# Reading a nanobody interface with DNA polymerase V

A phenylalanine on a strand, flanked by loops rich in polar and charged residues, marks this site on the autoproteolytic subunit of translesion error-prone DNA polymerase V from Pseudomonadota. All structures and outcomes here come from computation, not experiment.

Target sequence: MLARHIPDPPTLIGPIGVFTARSLPMLAMRAACGFPSPAEDFFREDDRLDLNEKLIANPPATFFAWADCGGSMVDYGIHDGDLLIVDRSINPRPGHTVLVLWEGGYTVKRLAVHANRFILLASKGHPAIVVPDDIELDVWGVVRSNVHFHV

Starting nanobody: QVQLVESGGGLVQTGGSLRLSCAASGRTSDINAMGWFRQAPGKEREFVSSINLIVDKTFYANSVKGRFTISRDNAKNTVYLQMNSLKAEDTAVYYCAASRRLVPGLRSEEGYDYWGQGTQVTVSS

The two are predicted to dock like this:
Amino acid sequence: MLARHIPDPPTLIGPIGVFTARSLPMLAMRAACGFPSPAEDFFREDDRLDLNEKLIANPPATFFAWADCGGSMVDYGIHDGDLLIVDRSINPRPGHTVLVLWEGGYTVKRLAVHANRFILLASKGHPAIVVPDDIELDVWGVVRSNVHFHV
Amino acid sequence: QVQLVESGGGLVQTGGSLRLSCAASGRTSDINAMGWFRQAPGKEREFVSSINLIVDKTFYANSVKGRFTISRDNAKNTVYLQMNSLKAEDTAVYYCAASRRLVPGLRSEEGYDYWGQGTQVTVSS
């Protein structure tokens, strides 16, 4: 199931002095996928976004990785080529998507509990892993978010 | 940091019962398992029982199965060890321990990050 070696963790995004803050306009409306006319003021001065603030809750503990899951996490919104934003300061809990060391390789799974056991879930068509009671889950970090590129 | 305080030890006769308590305080949100170990004079410390707080599952050493019950208070941060049908060989210092590791059945001492001071249990005939 794990098809690829995930590279060594990238260098931490440095403290605030390394980031360039970029306050960019945010749309004032929600985009409808049924294509209604947007019609309204797209830009308001107090509706602004800095992607570093939005995506990075704990910069010293945040790392990036490229997803290459072979489609195994598409039901959880992760596709090959996505940028994963991984936070090593979040304590892993059921319901989190985790970057976990399993059988000598790193893999992305959804952590769950069923029948008093840890379960590592993947998308339909990929087998779930039932974790034996005596095996420690070595979670490297929690996938806080991902960026999917359409172009 | 996490601090663990045991209580409820004492002197009891063979066949009697005793209930130990372990209260955790400090940064307890990272604790995934709690357990009990015991050490008799001149012996190595041994696993007694554990409870995993995430999968909600309990584990027991063979020597105490059916006699001891580990449980937790829903108000959190406290675990109990109910010890019934006590035998002389149950005489030991009982230690509470807590772990941050994600392993349901943690029986090994090196898997536990925090330890209490211990409470004496003495079973006399």
């Amino acid at each position: 199931m794990l098809a690829r070696h995930i590279p060594d963790p990238p260098t931490l995004i440095g403290p605030i002095g390394v980031f360039t803050a970029r306050s960019l306009p945010m749309l004032a409306m929600r985009a409808a996928c049924g294509f209604p006319s947007p019609a309204e003021d797209f830009f308001r001065e107090d509706d602004r976004l800095d992607l570093n603030e939005k995506l990075i809750a704990n910069p010293p503990a945040t790392f990036f990785a490229w997803a290459d899951c072979g489609g195994s996490m598409v039901d959880y919104g992760i596709h090959d080529g996505d940028l994963l934003i991984v936070d090593r300061s979040i304590n892993p809990r059921p319901g989190h998507t985790v970057l976990v060391l399993w059988e000598g390789g790193y893999t992305v799974k959804r952590l769950a509990v069923h029948a008093n056991r840890f379960i590592l879930l993947a998308s339909k068509g990929h087998p779930a892993i039932v974790v034996p009671d005596d095996i420690e889950l070595d979670v490297w970090g929690v996938v806080r978010s991902n960026v999917h590129f359409h172009v | 940091q996490v601090q663990l305080v045991e209580s409820g030890g004492g002197l009891v006769q063979t066949g009697g019962s005793l209930r130990l308590s372990c209260a955790a305080s400090g940064r307890t949100s990272d604790i995934n398992a709690m357990g009990w170990f015991r050490q008799a004079p001149g012996k190595e410390r041994e696993f007694v029982s554990s409870i995993n707080l995430i999968v909600d599952k309990t584990f027991y050493a063979n020597s105490v199965k059916g006699r001891f019950t580990i449980s937790r208070d829903n108000a959190k941060n406290t675990v109990y060890l109910q010890m019934n049908s006590l035998k002389a060989e149950d005489t030991a210092v009982y230690y509470c321990a807590a772990s941050r590791r994600l392993v349901p059945g943690l029986r090994s001492e090196e898997g536990y990050d925090y330890w209490g001071q211990g409470t004496q249990v003495t079973v006399s005939s």

Numbering runs sequentially along each chain, not by an antibody scheme. Mutations are always in the binder, and each candidate is made from the running best, initially the starting nanobody.

That phenylalanine, target Phe118, touches binder Ile54 and Val55 in CDR2 and Leu102 and Pro104 in CDR3. CDR1 meets target Arg93.

## Ser29 to Arg, Ile54 to Met, Leu102 to Arg, Gly105 to Ser

Are these mutations likely to hurt the interaction? Yes, predicted binding falls sharply, and no reliable pose emerges. Leu102 normally rests against target Pro92, Phe118 and Leu137, a greasy patch that may suit arginine poorly, though any of the changes could be responsible.

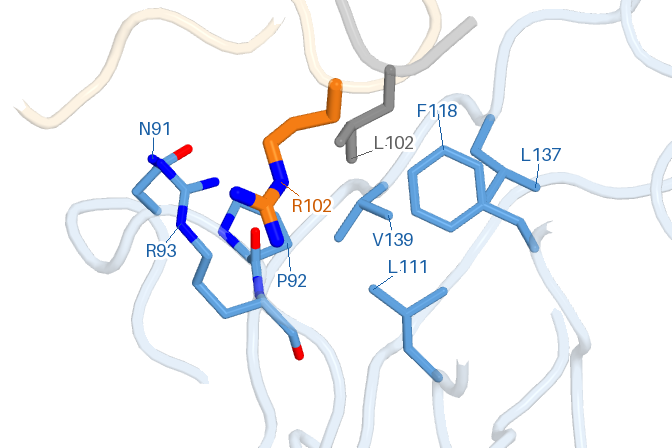
Leu102 to Arg, laid onto the earlier pose near target Pro92, Phe118 and Leu137, with the old side chain gray, the new orange and target residues blue. Here and below, any dashes link polar atoms that lie close in one sampled model; only those that persist from model to model count as bonds in the text.

## Gly105 to Lys

Would you expect this CDR3 lysine to help engage the target? No, it should hinder engagement severely. Gly105 hydrogen-bonds to target Asp133, backbone to backbone. Lysine might seem a natural partner for that acid, yet the complex becomes uncertain, and the contacts do not explain why.

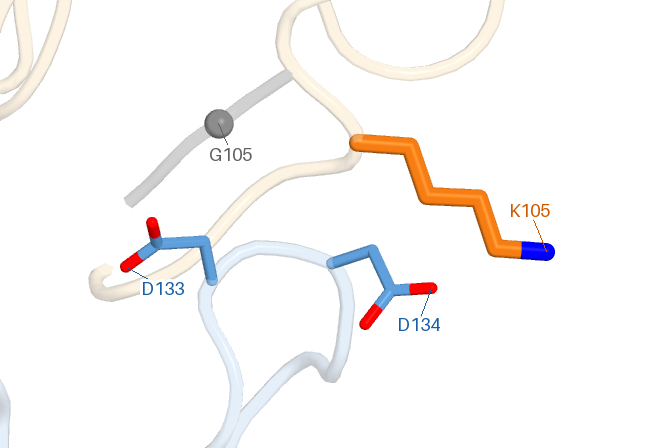
Gly105 to Lys, laid onto the earlier pose beside target Asp133 and Asp134.

## Ser29 to Asp, Pro104 to Met

What would you expect from this pair? Expect stronger binding, probably. Asp29 keeps the backbone hydrogen bond to target Arg93. Met104 retains proline's contacts with target Phe118 and Asp133, reaches Arg117, and adds a backbone bond to Asp133. Binder Val55 loses its hold on target Asn116, while Lys57 gains a hydrogen bond there.

Methionine has the backbone NH that proline lacks, a plausible advantage, but neither mutation is tested alone. Both enter the running best.

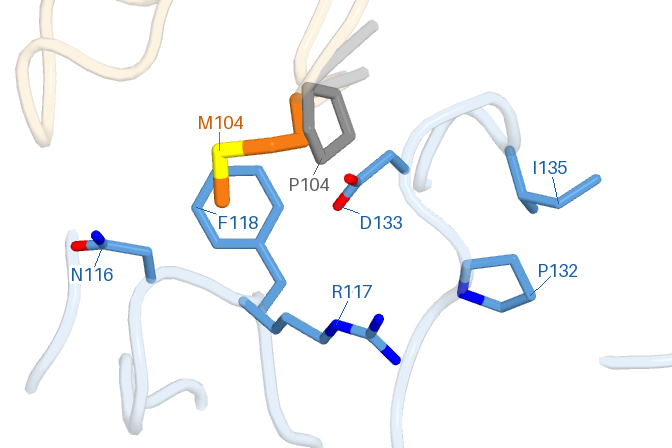
Pro104 to Met, with target Arg117, Phe118 and Asp133.

## Lys57 to Leu, Leu102 to Phe

Is this pair likely to weaken the interaction? Yes, greatly, by prediction. Phe102 adds contact with target Pro92 and Leu111, but Leu57 gives up the salt bridge to target Asp133 and the hydrogen bond to Asn116. Binder Asp29 and Met104 also lose backbone bonds. Extra hydrophobic contact apparently cannot repay these polar losses.

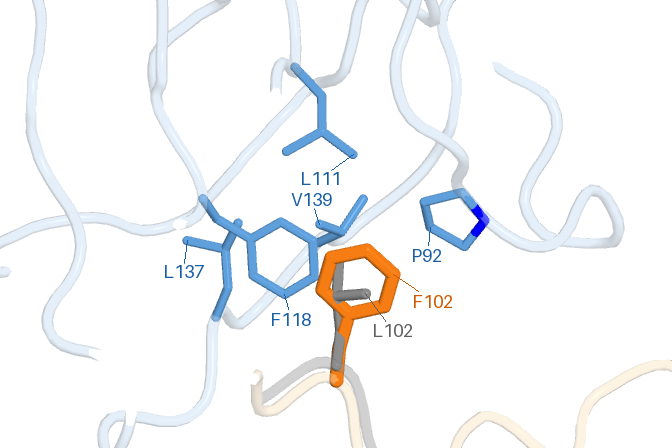
Leu102 to Phe, among target Pro92, Leu111, Phe118 and Leu137.

## Ser108 to Pro

Would you expect proline here to help? No, modelled engagement is far poorer, without a dependable pose. Ser108 has no lasting target contact, so the effect may be indirect: proline restricts the backbone and could reshape CDR3.

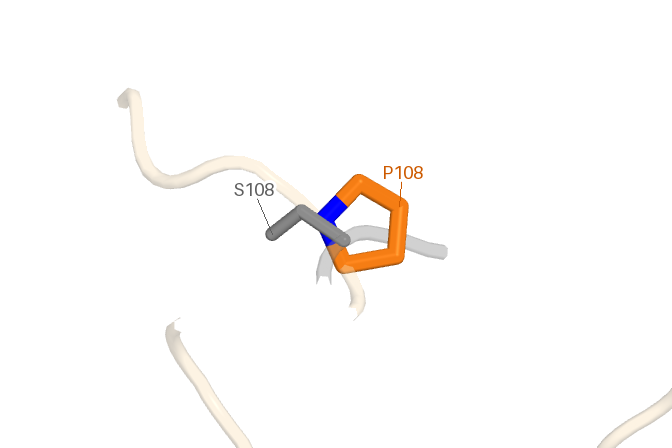
Ser108 to Pro, laid onto the earlier pose, with no target residue close enough to draw.

## Asn32 to Tyr

What would you expect from tyrosine in CDR1? Expect tighter binding, most likely. Asn32 hydrogen-bonds to target Arg93, whereas Tyr32 lies against target Pro92 and bonds to its backbone. Binder Asp29 also gains a backbone bond to target Asn91. Aromatic rings sit well on proline, and tyrosine's polar tip probably secures the fit. Tyr32 joins the running best.

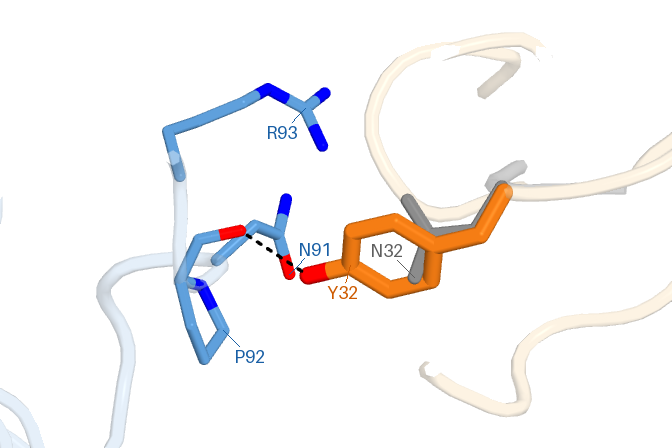
Asn32 to Tyr, beside target Asn91, Pro92 and Arg93.

## Thr58 to Ser, Gly105 to Asn

Are these changes likely to hurt? Yes, predicted binding weakens. Position 58 in CDR2 makes no stable contact either way, while Asn105 keeps the backbone bond to target Asp133 and adds packing against it. These contacts leave the decline unexplained.

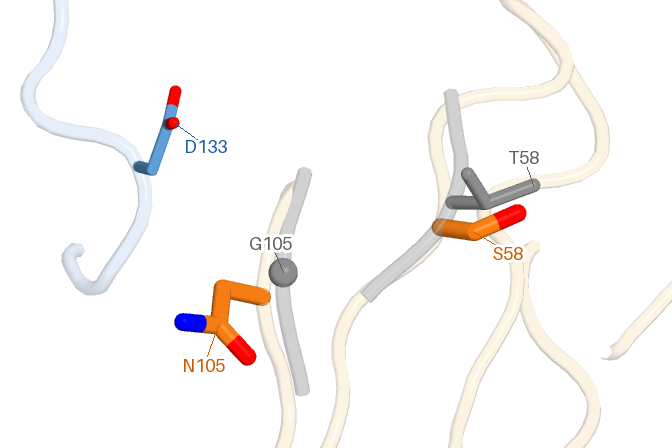
Gly105 to Asn and Thr58 to Ser, with target Asp133.

## Asp30 to Gly, Ile54 to Leu, Lys57 to Arg, Leu102 to Pro

Would you expect this set to aid engagement? No, it should hinder it badly, and the binder finds no convincing placement. One suspect is Pro102, which lacks the NH that leucine can offer in its backbone pairing with target Leu137. The other mutations may contribute.

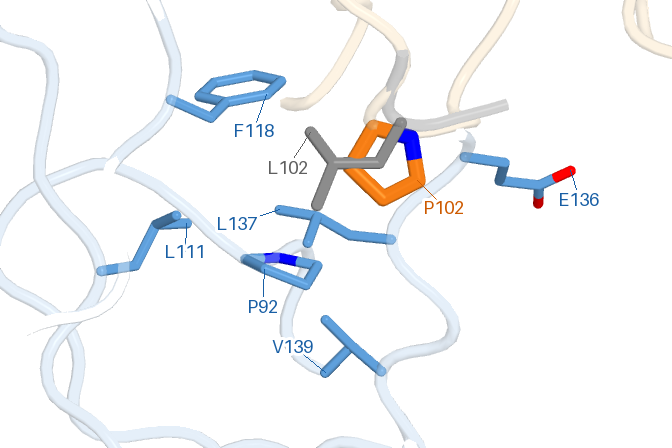
Leu102 to Pro, near target Phe118 and Leu137.

## Tyr32 to Ala, Ile54 to Val

What would you expect from shortening both side chains? Much weaker binding is predicted. Ala32 loses the packing and hydrogen bond at target Pro92. Val54 still touches target Pro94 and Phe118 but no longer reaches Arg93. Together they probably leave this target loop too thinly covered.

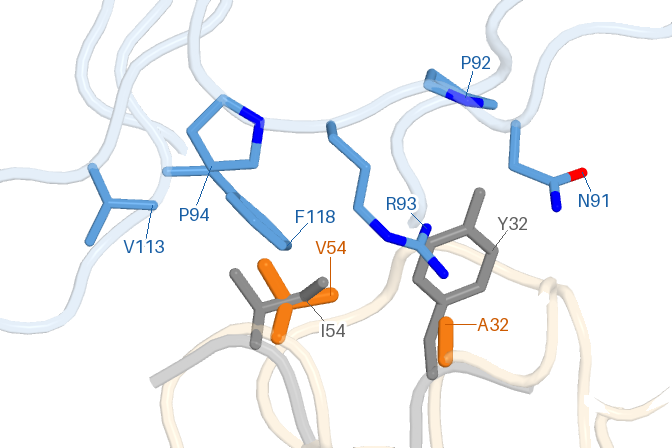
Ile54 to Val and Tyr32 to Ala, with target Pro92, Arg93, Pro94 and Phe118.

## Tyr32 to Asn, Val55 to Ile, Arg101 to His, Leu102 to Ile

Is this combination likely to harm the interaction? Yes, the predicted loss is large, with no trustworthy pose. It removes the ring from target Pro92, and histidine, shorter and mostly neutral, is unlikely to replace Arg101's salt bridge to target Glu136. The blame cannot be apportioned.

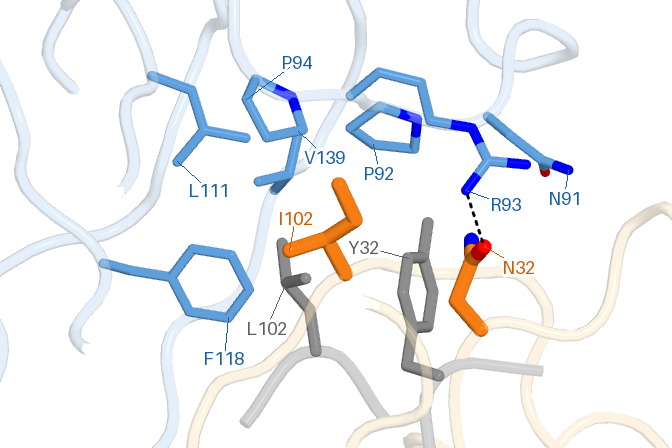
Leu102 to Ile and Tyr32 to Asn, near target Pro92 and Phe118.

## Leu102 to His, Val103 to Thr

Would you expect these CDR3 changes to help? No, engagement should suffer greatly, and the pose is unresolved. Leu102 contacts target Phe118 and Leu137, while Val103 lies along target Asp134, Ile135 and Glu136. Polar replacements may be costly to bury there.

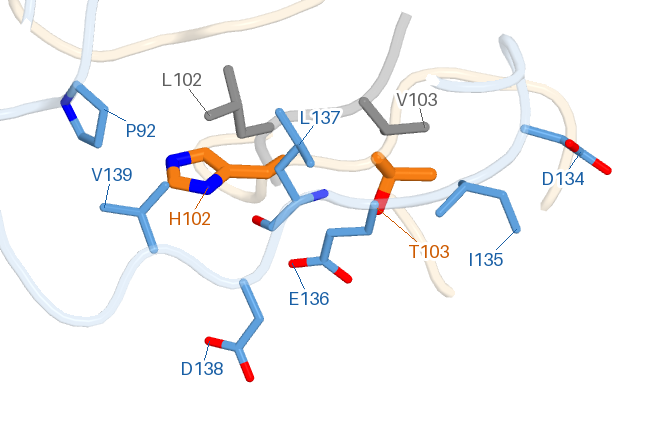
Leu102 to His and Val103 to Thr, laid onto the earlier pose near target Ile135, Glu136 and Leu137.

## Lys57 to Arg

What would you expect from exchanging these positive residues? Expect roughly unchanged binding. Arginine preserves the salt bridge to target Asp133 and the hydrogen bond to the backbone of Asn116, so either side chain seems adequate. The running best keeps lysine.

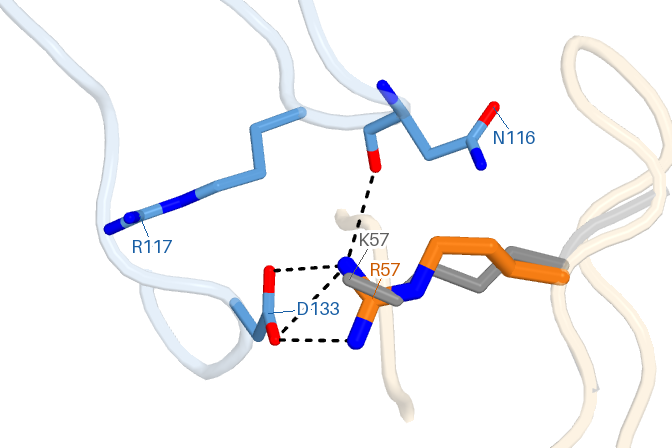
Lys57 to Arg, with target Asn116, Arg117 and Asp133.

## Asp29 to Asn, Val55 to Thr, Val103 to Lys, Gly105 to Arg

Are these mutations likely to hurt? Yes, computed binding drops steeply. Asn29 keeps its backbone bonds and Thr55 gains contacts, but Lys103 and Arg105 only graze the target's acidic loop. The backbone bonds from positions 104 and 105 to target Asp133 disappear, suggesting that opposite charge cannot replace a close fit.

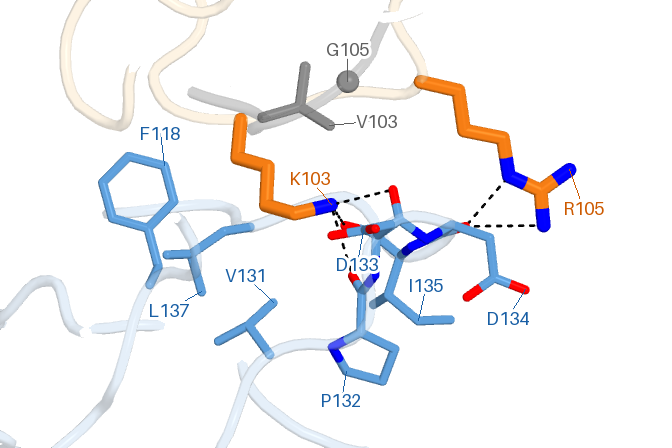
Val103 to Lys and Gly105 to Arg, along target Asp133, Asp134 and Ile135.

## Asp30 to Tyr, Ile54 to Glu, Met104 to Tyr, Gly105 to Arg

Would you expect this group to improve engagement? No, it should hinder it. Glu54 and Arg105 form salt bridges with target Arg93 and Asp133, respectively, Tyr30 meets target Asn91, and Tyr104 hydrogen-bonds to target Asn116. However, position 54 leaves target Phe118, and binder Lys57 leaves Asn116. These losses may outweigh the gains.

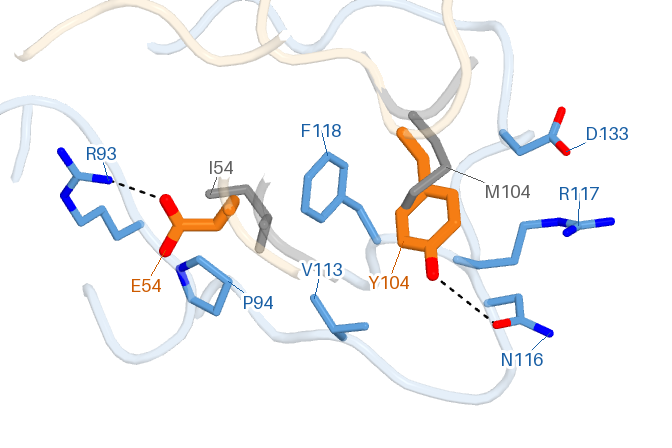
Met104 to Tyr and Ile54 to Glu, with target Arg93, Asn116 and Phe118.

## Ile54 to Tyr, Phe59 to His

What would you expect from these CDR2 changes? Expect far weaker binding, with no settled pose. Ile54 fits against target Arg93, Pro94 and Phe118, where tyrosine may be too bulky. Replacing Phe59, which touches target Asp133, could also matter.

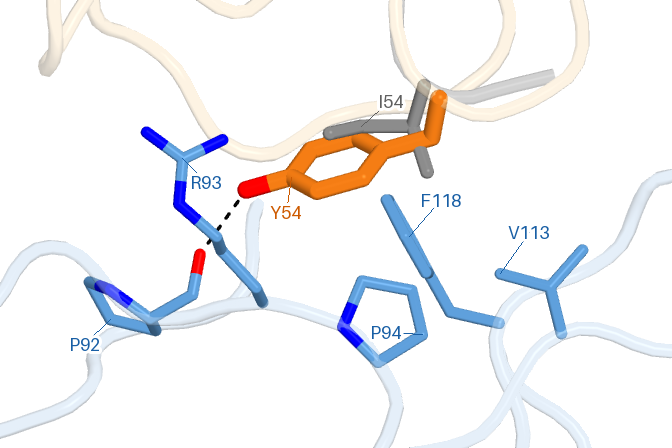
Ile54 to Tyr, among target Arg93, Pro94 and Phe118.

## Asp30 to Ser, Asp56 to Gly, Lys57 to Arg, Gly105 to Leu

Is this set likely to hurt the interaction? No, it should actually help. Leu105 keeps the backbone bond to target Asp133 and adds packing there, while Arg57 maintains lysine's contacts. Binder Val55 regains target Asn116 and Phe118, though Phe59 leaves Asp133. Ser30 only brushes target Asn91, and Gly56 has no steady contact.

Arg57 alone makes little difference, so the gain probably involves the others. Position 105 evidently can hold more than glycine, but asparagine makes similar contacts in a poorer candidate, so packing is not a full explanation. All four mutations enter the running best.

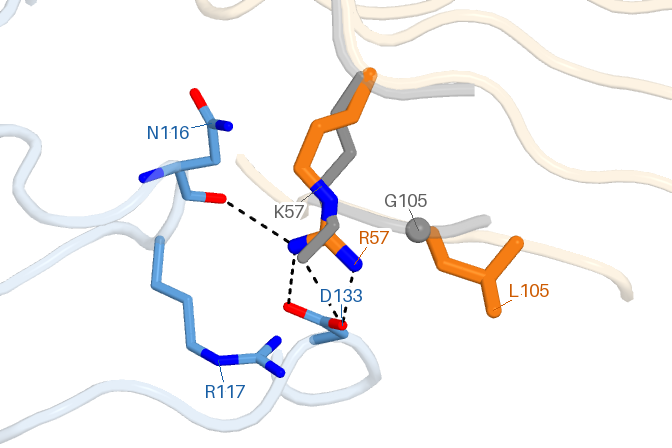
Lys57 to Arg and Gly105 to Leu, with target Asn116, Arg117 and Asp133.

## Tyr32 to Asn, Val55 to Thr, Arg57 to Lys, Met104 to Ile

Would you expect these substitutions to help? No, modelled engagement is much worse. Thr55 and Ile104 preserve their predecessors' contacts. Asn32 bonds to target Asn91 and Arg93 but abandons Pro92, and Lys57 lacks the hydrogen bond to target Asn116. Losing tyrosine is a likely contributor, given its benefit alone.

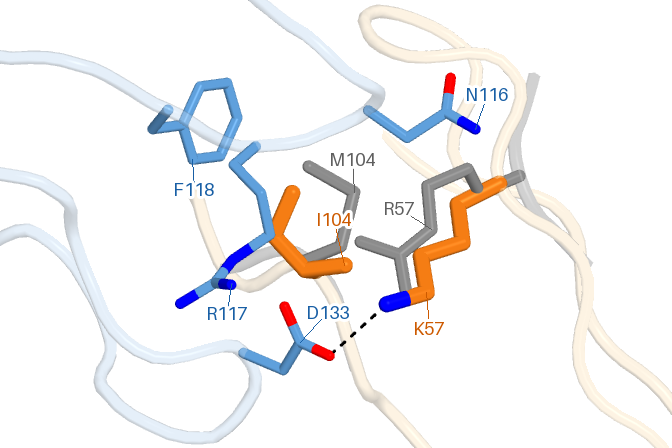
Met104 to Ile and Arg57 to Lys, near target Asn116, Phe118 and Asp133.

## Tyr32 to Trp

What would you expect from a larger ring? Expect much weaker binding, in all likelihood. Trp32 rests on target Pro92 and Arg93 but loses the hydrogen bonds tyrosine makes to both in the running best. Binder Asp29 also loses a bond to target Asn91, and Leu105 its packing on Asp133. Tyrosine's hydroxyl and size seem to matter beyond aromaticity.

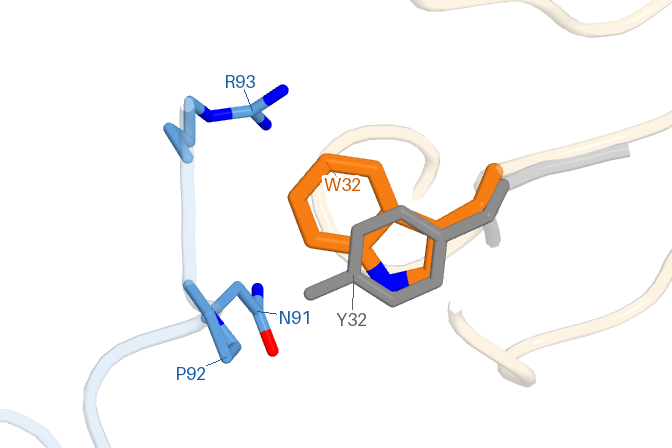
Tyr32 to Trp, beside target Asn91, Pro92 and Arg93.

## What this target wants from a binder

The best design overall carries Asp29, Ser30, Tyr32, Gly56, Arg57, Met104 and Leu105. It has a confidently modelled interface and is predicted to bind far better than the start.

Final sequence: QVQLVESGGGLVQTGGSLRLSCAASGRTDSIYAMGWFRQAPGKEREFVSSINLIVGRTFYANSVKGRFTISRDNAKNTVYLQMNSLKAEDTAVYYCAASRRLVMLLRSEEGYDYWGQGTQVTVSS

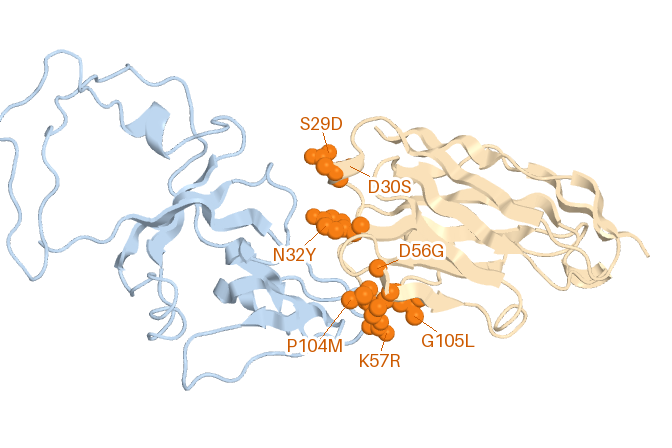
The whole final complex, target pale blue and binder pale orange, with side chains that differ from the start as orange spheres.

The predictions favor hydrophobic side chains around target Phe118, supplied by binder Ile54, Val55, Leu102 and Met104, with Val103 along the neighboring loop. They favor CDR3 backbone bonds from positions 104 and 105 to target Asp133, and from 102 to target Leu137.

At the edges, the favored design pairs arginine at 57 with target Asp133, where lysine can also serve, and Arg101 with target Glu136. In CDR1, Asp29 bonds to target Asn91 and Arg93, and the clearest single preference is tyrosine at 32, both covering and hydrogen-bonding to target Pro92.

The predictions argue against tryptophan at 32, lysine at 105 and proline at 108. Every candidate replacing Ile54 or Leu102 also fares worse, though always alongside other mutations. Avoid trading snug packing or backbone hydrogen bonds for extra charge or bulk.